Biochemist: The target is glycine cleavage system H protein, and the binder is a nanobody.

Target sequence: MALRVLSQTLRARALKSATPAAWRATSQRPAGLAFFSTKYTPQHEYVTLNGKEGTIGITDFAQNSLGDVVYVDLPSVGDKFAKGDVFGAVESVKAASDVYTPAAGTVTAVNEDLAESPNLVNDEAMTGGWFIKLELDDVSDLDDLLDEAAYKEHCENEEH

Starting design: EVQLLESGGGEVQPGGSLRLSCAASGFDISEWLTSWYRQAPGKQREWVSTITPDGLIEYAESVKGRFTISRDNAKNTLYLQMSSLRAEDTAVYYCATRDLRRRRFAPGPSKEYWGQGTLVTVKP

Computed backbone of the complex, before any changes:
Amino acid sequence: MALRVLSQTLRARALKSATPAAWRATSQRPAGLAFFSTKYTPQHEYVTLNGKEGTIGITDFAQNSLGDVVYVDLPSVGDKFAKGDVFGAVESVKAASDVYTPAAGTVTAVNEDLAESPNLVNDEAMTGGWFIKLELDDVSDLDDLLDEAAYKEHCENEEH
Amino acid sequence: EVQLLESGGGEVQPGGSLRLSCAASGFDISEWLTSWYRQAPGKQREWVSTITPDGLIEYAESVKGRFTISRDNAKNTLYLQMSSLRAEDTAVYYCATRDLRRRRFAPGPSKEYWGQGTLVTVKP
């Protein structure tokens, strides 16, 4: 509730477009501090960080391996997890798998569209197919996760 | 106790047909996700086809248009009608099932239950 109100307030201020110079001036941002930074686990979870809020789901590599998703088991808003905990599960026509959180935190949102449309995990894995949003206890949990290049290398090695 | 018992395997000429059956007990087949898998000699087990409780049906690309999955809820039985059989279809065929609803009581992937398998041999 409070995060939604604060987020709406910040969104309104961000939508002022009065800060386009900040975007242009910071194209050389330090690594690991970008709002658009996405980190990955070896188990094919991703987290996209915006401030202290992480959006978590499974990757396109994972959904291809699973096949057509028929069910996603998600936690409740307010649930707390430690880094590496199982927070849910994904089930397809041919396989089922646990889903692990990349970081410790408290669930602030769940993607309720997946109850009616689990195929969003296949079709929009990194966008509309997100699983949860987590308020991270400590963003440094992401420091040892894979960046995009390392994750791509990990996937290439697993194909053998 | 959940049990699955496959039958209907045998030898067939190329281009022939077979119908496999999987008799289920200990659960209602209309309420669980039920699938066929196969394992050819020296290969890993591969997914063939699935029917979900809601009636969604999916096939592996290698069998589309040749195999048809169905179930008879009154007999609690899953079927695989195989036609236009080829030598590469030779395998032990297994049925398997998962109770997607059971996950609401315990986290993690649904438990899988497997039959013993039935051998299909398509003569070269």

How does this design sit on the target?

Structural biologist: Every structure and binding outcome here is computed rather than measured. Numbering runs sequentially along each chain, with no antibody scheme.

The binder's framework residues Y37 and W47, with T50 in CDR2, hydrogen-bond to the backbone of a target loop at V93 and K94. CDR3 lies across the neighbouring strands. Its R98 forms a salt bridge with target E91, and its R103 pairs with target D73 and E91. Binder L100 rests against target V70 and E91, while binder S110 hydrogen-bonds to that same glutamate.

Biochemist: Call the best design so far the parent sequence, and compare each variant with it. Say whether R98Q, in CDR3, raises predicted binding.

Structural biologist: It doesn't; it lowers it sharply. Besides pairing with target E91, the arginine hydrogen-bonds to the backbone of target S92. Glutamine is shorter and neutral, so it cannot keep the salt bridge. That probably removes an anchor, though the variant has no reliable pose to inspect.

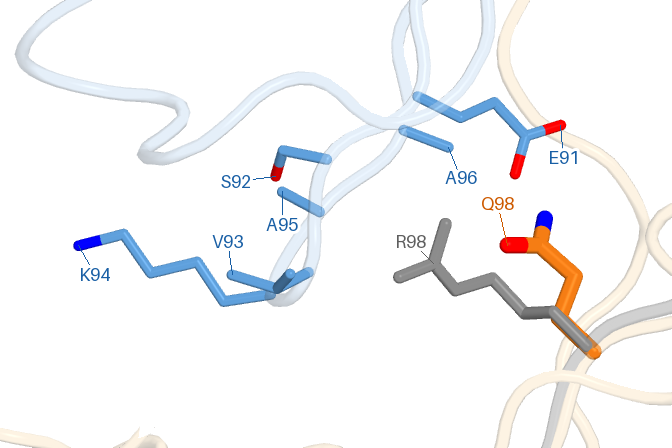
R98Q is laid onto the parent's pose, with the old side chain gray, the new one orange and target residues E91 to A96 blue. In every panel, a dashed line is a polar contact in that particular model; the text follows the consensus of the predictions, so the two can differ.

Biochemist: Does T50L+L100A+P109Y, spanning CDR2 and CDR3, impair binding?

Structural biologist: Yes, predicted binding is severely impaired, and the binder cannot be placed with confidence. Leucine lacks the threonine hydroxyl available to bond with the backbone of target V93. Alanine offers less surface to target V70, and tyrosine adds bulk where proline lies against target A96, S97 and D98. Any of these could be responsible.

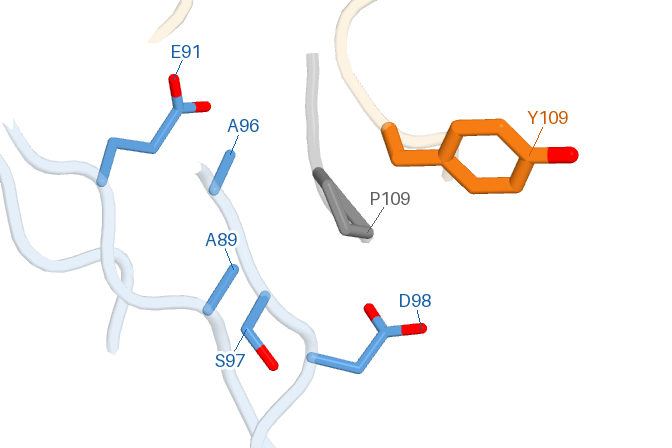
P109Y is laid onto the parent's pose near target A89, E91, A96, S97 and D98.

Biochemist: True or false: L33Q, in CDR1, makes the nanobody a weaker binder.

Structural biologist: True, it is predicted to become weaker. Leucine only grazes target V70, S92 and V93, whereas glutamine hydrogen-bonds to the S92 backbone. But the pose moves. Although binder R98 gains contact with target A95, binder P109 leaves target A96 and S97, and binder S110 loses its backbone bond to target E91. The new bond apparently fails to repay the disturbance to CDR3.

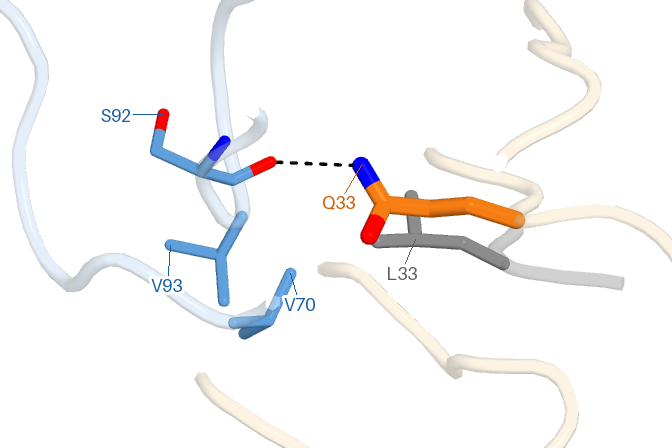
L33Q is shown beside target V70, S92 and V93.

Biochemist: Does F105Y+P107G, in CDR3, strengthen or weaken the complex?

Structural biologist: It strengthens the modelled complex and becomes the parent sequence. Neither original residue has a steady contact. Now the backbone of Y105 hydrogen-bonds to target D73, while binder G107 stays unengaged. Swapping rigid proline for glycine may let the loop settle closer, but neither replacement can be credited alone.

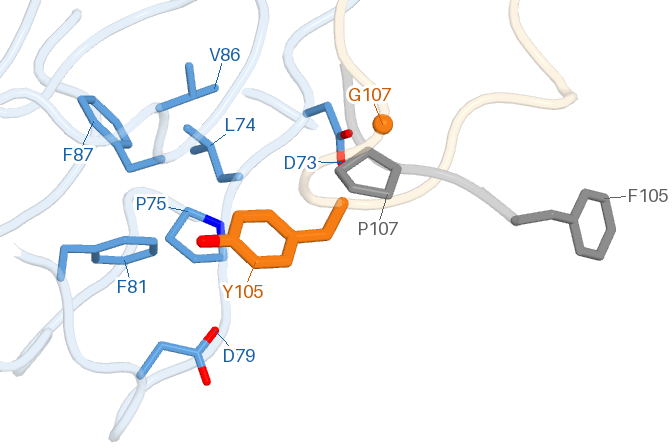
F105Y+P107G is shown near target D73, L74 and P75, with the old binder laid onto the new pose.

Biochemist: Say whether A106G, between those two positions, raises binding.

Structural biologist: It doesn't; predicted binding is about flat, so the parent sequence stays. Alanine has no lasting contact, and glycine merely brushes target D73. The methyl group seems to matter little in this setting.

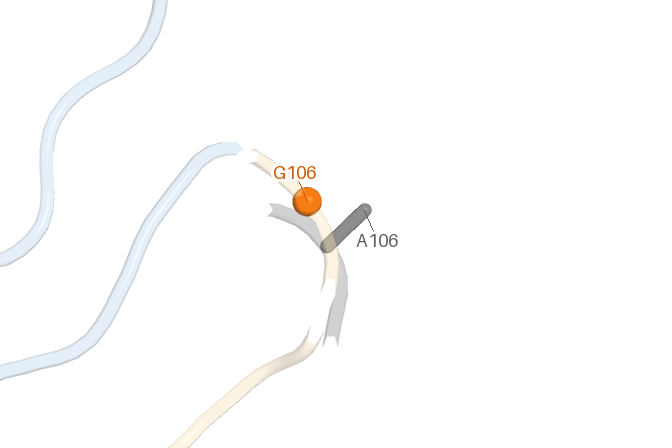
A106G is shown with no target residue close enough to draw.

Biochemist: Does S35I, in CDR1, impair binding?

Structural biologist: Yes, computed binding is impaired. Both residues make only glancing contact with target V93, so the contacts don't explain the loss.

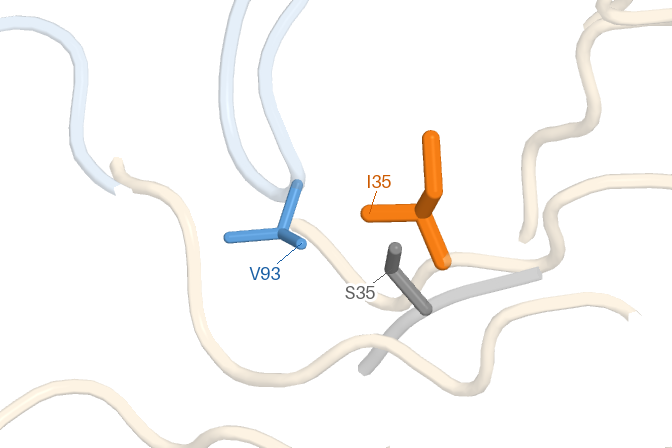
S35I is shown beside target V93.

Biochemist: True or false: R103K, in CDR3, makes it a weaker binder.

Structural biologist: False; predicted binding barely shifts, and the parent sequence keeps arginine. That arginine lies against target Y71 and forms a salt bridge with target D73, while lysine hardly reaches either. These contacts may be worth less than they appear, as often happens with charge pairs that compete with water.

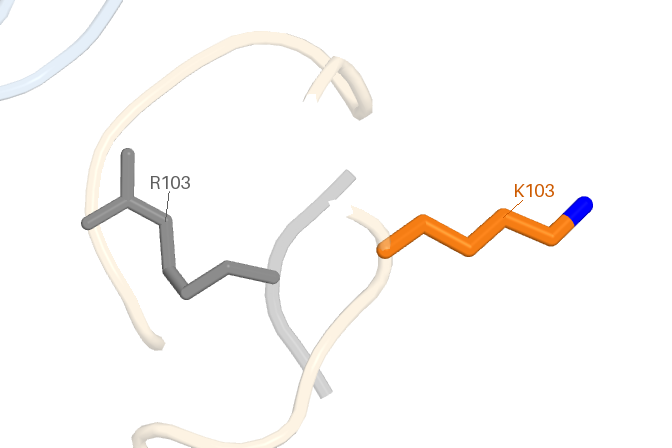
R103K is shown with the old binder laid onto the new pose and no target residue near enough to draw.

Biochemist: Does R102P+A106G+P109R, all in CDR3, strengthen or weaken the complex?

Structural biologist: It strengthens it in the prediction, and all three replacements enter the parent sequence. R109 keeps proline's contacts with target A96, S97 and D98 and adds a salt bridge to D98. The binder's G106 backbone hydrogen-bonds to target D73 and the backbone of target L74. Position 102 has no steady contact before or after.

The pose also shifts. Binder L100 trades target E91 for V70, binder Y105 meets target L74, and the binder's G108 backbone bonds to target D73. Arginine suits this acidic surface, but its share of the gain is unknown. Since A106G alone is neutral, any benefit from it probably depends on its companions.

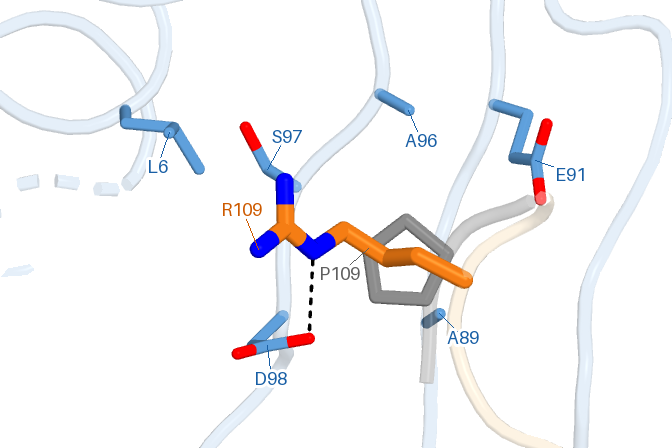
P109R is shown near target A89, E91, A96, S97 and D98, with the old binder laid onto the new pose.

Biochemist: Say whether S110L, further along CDR3, raises binding.

Structural biologist: It does raise predicted binding, and it joins the parent sequence. Serine bonds to target E91 through both side chain and backbone. Leucine keeps the backbone bond and settles against target Y71 and E91. Elsewhere, binder L33 gains contact with target V70, and binder Y105 with target D73 and V110, while binder R103 loses its salt bridge to target E91. Burying nonpolar surface beside the tyrosine ring seems to outweigh the polar contacts given up.

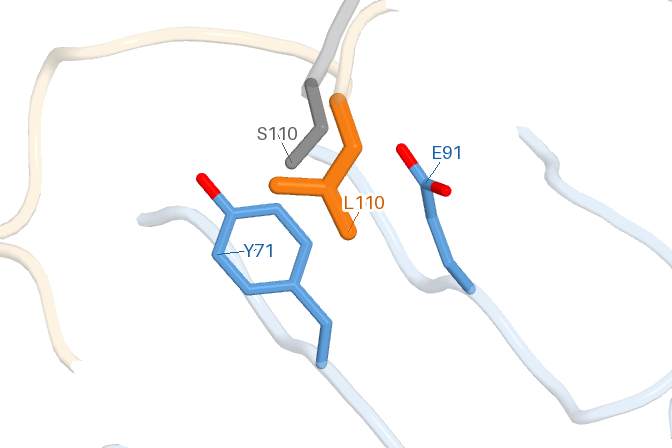
S110L is shown beside target Y71 and E91.

Biochemist: Does L110I, a change to leucine's isomer, impair binding?

Structural biologist: Yes, predicted binding falls steeply. Isoleucine contacts target A89 and A96 instead of Y71 and E91, and the backbone bond disappears. As the pose moves, binder L33, R103 and Y105 lose their packing against target V70, Y71 and V110, respectively. Isoleucine branches at the beta carbon, right beside the backbone, which may prevent it from sitting as leucine does.

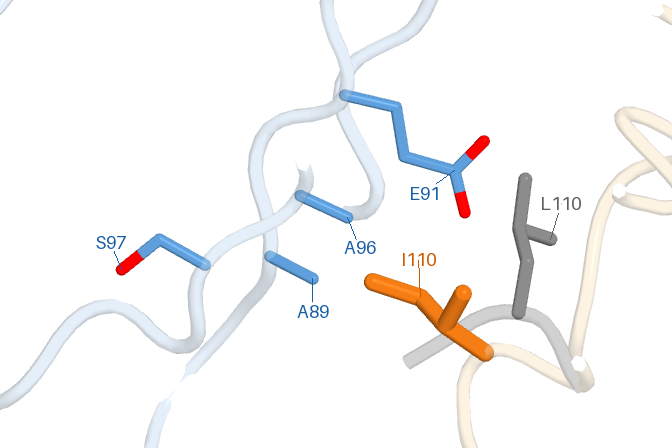
L110I is shown near target A89, E91, A96 and S97, with the old binder laid onto the new pose.

Biochemist: True or false: L110T makes it a weaker binder.

Structural biologist: True, it is expected to be weaker. Threonine bonds to target E91 through side chain and backbone, as serine does, but gives up leucine's contact with target Y71. The contacts that binder L33 and Y105 gain with leucine also vanish. That again suggests well-shaped packing matters more here than an extra hydrogen bond.

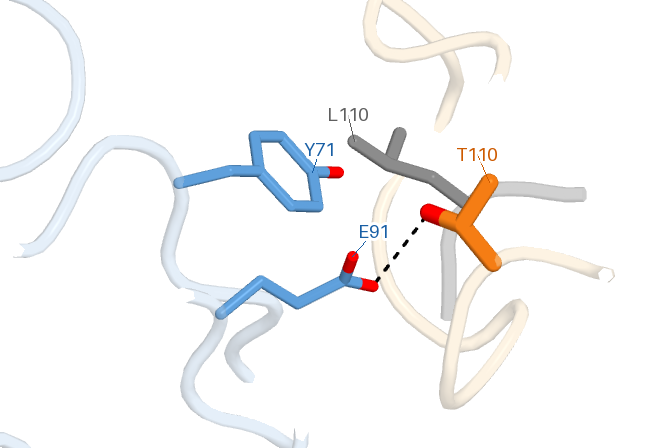
L110T is shown beside target Y71 and E91.

Biochemist: Does L100V, in CDR3, strengthen or weaken the complex?

Structural biologist: It strengthens the predicted complex and is carried into the parent sequence. Both side chains rest on target V70, so the differences lie elsewhere. Binder L56 now meets target D68 and binder P102 meets target E116, while binder G106 loses its backbone bond to target L74. The smaller side chain may let the surrounding loops approach more closely.

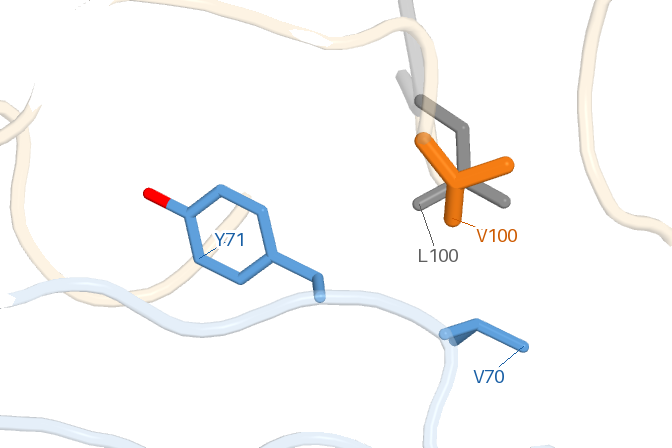
L100V is shown beside target V70 and Y71.

Biochemist: Say whether T50M+Y105I+L110V, in CDR2 and CDR3, raises binding.

Structural biologist: It doesn't; predicted binding drops greatly, and no dependable pose emerges. In the parent sequence, Y105 now lies against target D73, L74, V110, E112 and A115, and hydrogen-bonds to the backbone of target N111 and A115. Isoleucine has neither its ring nor its hydroxyl. Methionine removes the hydroxyl beside target V93, and valine puts a beta branch where leucine meets target Y71. All three are plausible liabilities, but their effects cannot be separated.

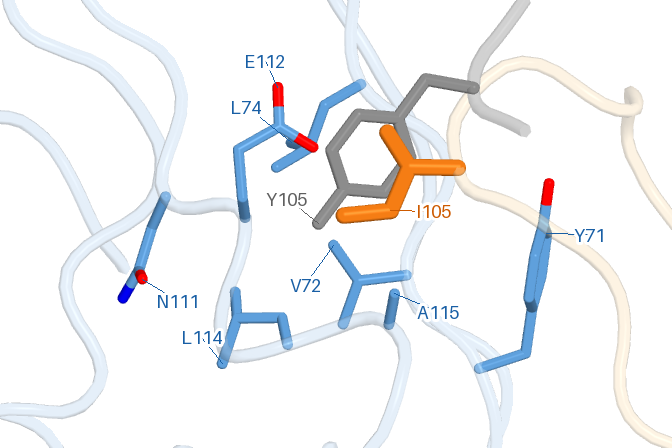
Y105I is shown near target Y71, V72, L74, N111, E112, L114 and A115.

Biochemist: Does R98N+G108K+R109I, within CDR3, impair binding?

Structural biologist: Yes, modelled binding is badly impaired, leaving the pose uncertain. The variant removes the arginines that pair with target E91 and D98. It also adds a long side chain where the glycine backbone bonds to target Y71 and D73. Lost charge pairing and crowding could both contribute.

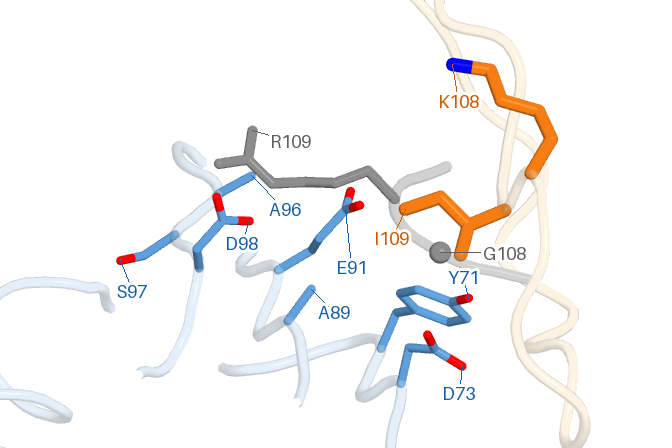
G108K and R109I are laid onto the parent's pose near target Y71, D73, E91 and D98.

Biochemist: True or false: S35R+Y105I, in CDR1 and CDR3, makes it a weaker binder.

Structural biologist: True, it is predicted to be far weaker. R35 gains a salt bridge to target E91 and bonds to the backbone of target S92 and V93. However, binder R98, now pressed against E91, loses its own bond to S92, so the arginines may compete. I105 keeps most of tyrosine's packing but loses the bonds to target N111 and A115. Binder V100 also leaves target V70, and binder G106 loses its bond to target D73. Either replacement, or both, could cause the drop.

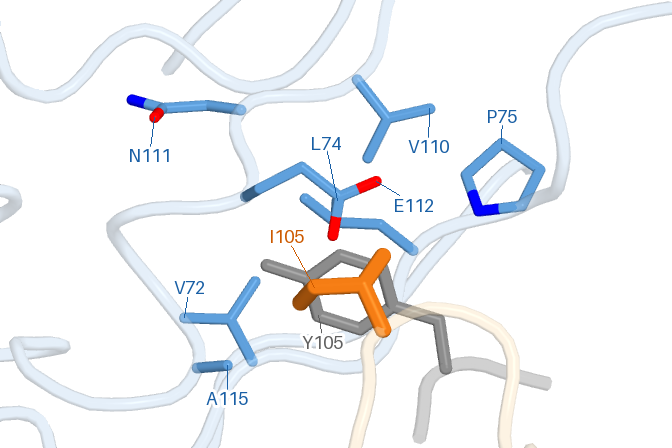
Y105I is shown near target L74, V110, N111, E112 and A115.

Biochemist: Which design comes out best overall?

Structural biologist: The one carrying L100V+R102P+F105Y+A106G+P107G+P109R+S110L, all in CDR3. It is predicted to bind far better than the starting design, and its interface is modelled with confidence.

Final design: EVQLLESGGGEVQPGGSLRLSCAASGFDISEWLTSWYRQAPGKQREWVSTITPDGLIEYAESVKGRFTISRDNAKNTLYLQMSSLRAEDTAVYYCATRDVRPRRYGGGRLKEYWGQGTLVTVKP

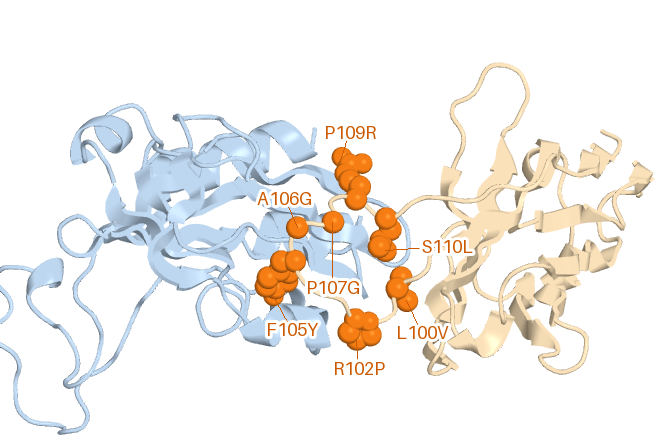
The whole final complex is shown with the target pale blue, the binder pale orange and the side chains that differ from the start as orange spheres.

Biochemist: So what does this target want from a binder?

Structural biologist: The predictions favor arginine at binder position 98, facing target E91, and leucine at 110, against target Y71 and E91. At binder position 100, valine does better than leucine over target V70. Single replacements support each of these choices.

On the evidence of combined replacements, they also favor binder R109 opposite target D98, and binder Y105 reaching target L74, N111 and A115. Between them, glycines at 106 to 108 offer their backbone to target D73. Binder Y37, W47 and T50 hold the target's V93 and K94 loop in both the starting and final designs, although none is varied alone.

The predictions argue against removing the charge at binder position 98, placing isoleucine or threonine at 110, introducing glutamine at 33, or adding bulk at 35. They also caution against judging a replacement by its new hydrogen bond or salt bridge, since contacts elsewhere in CDR3 can be lost at the same time.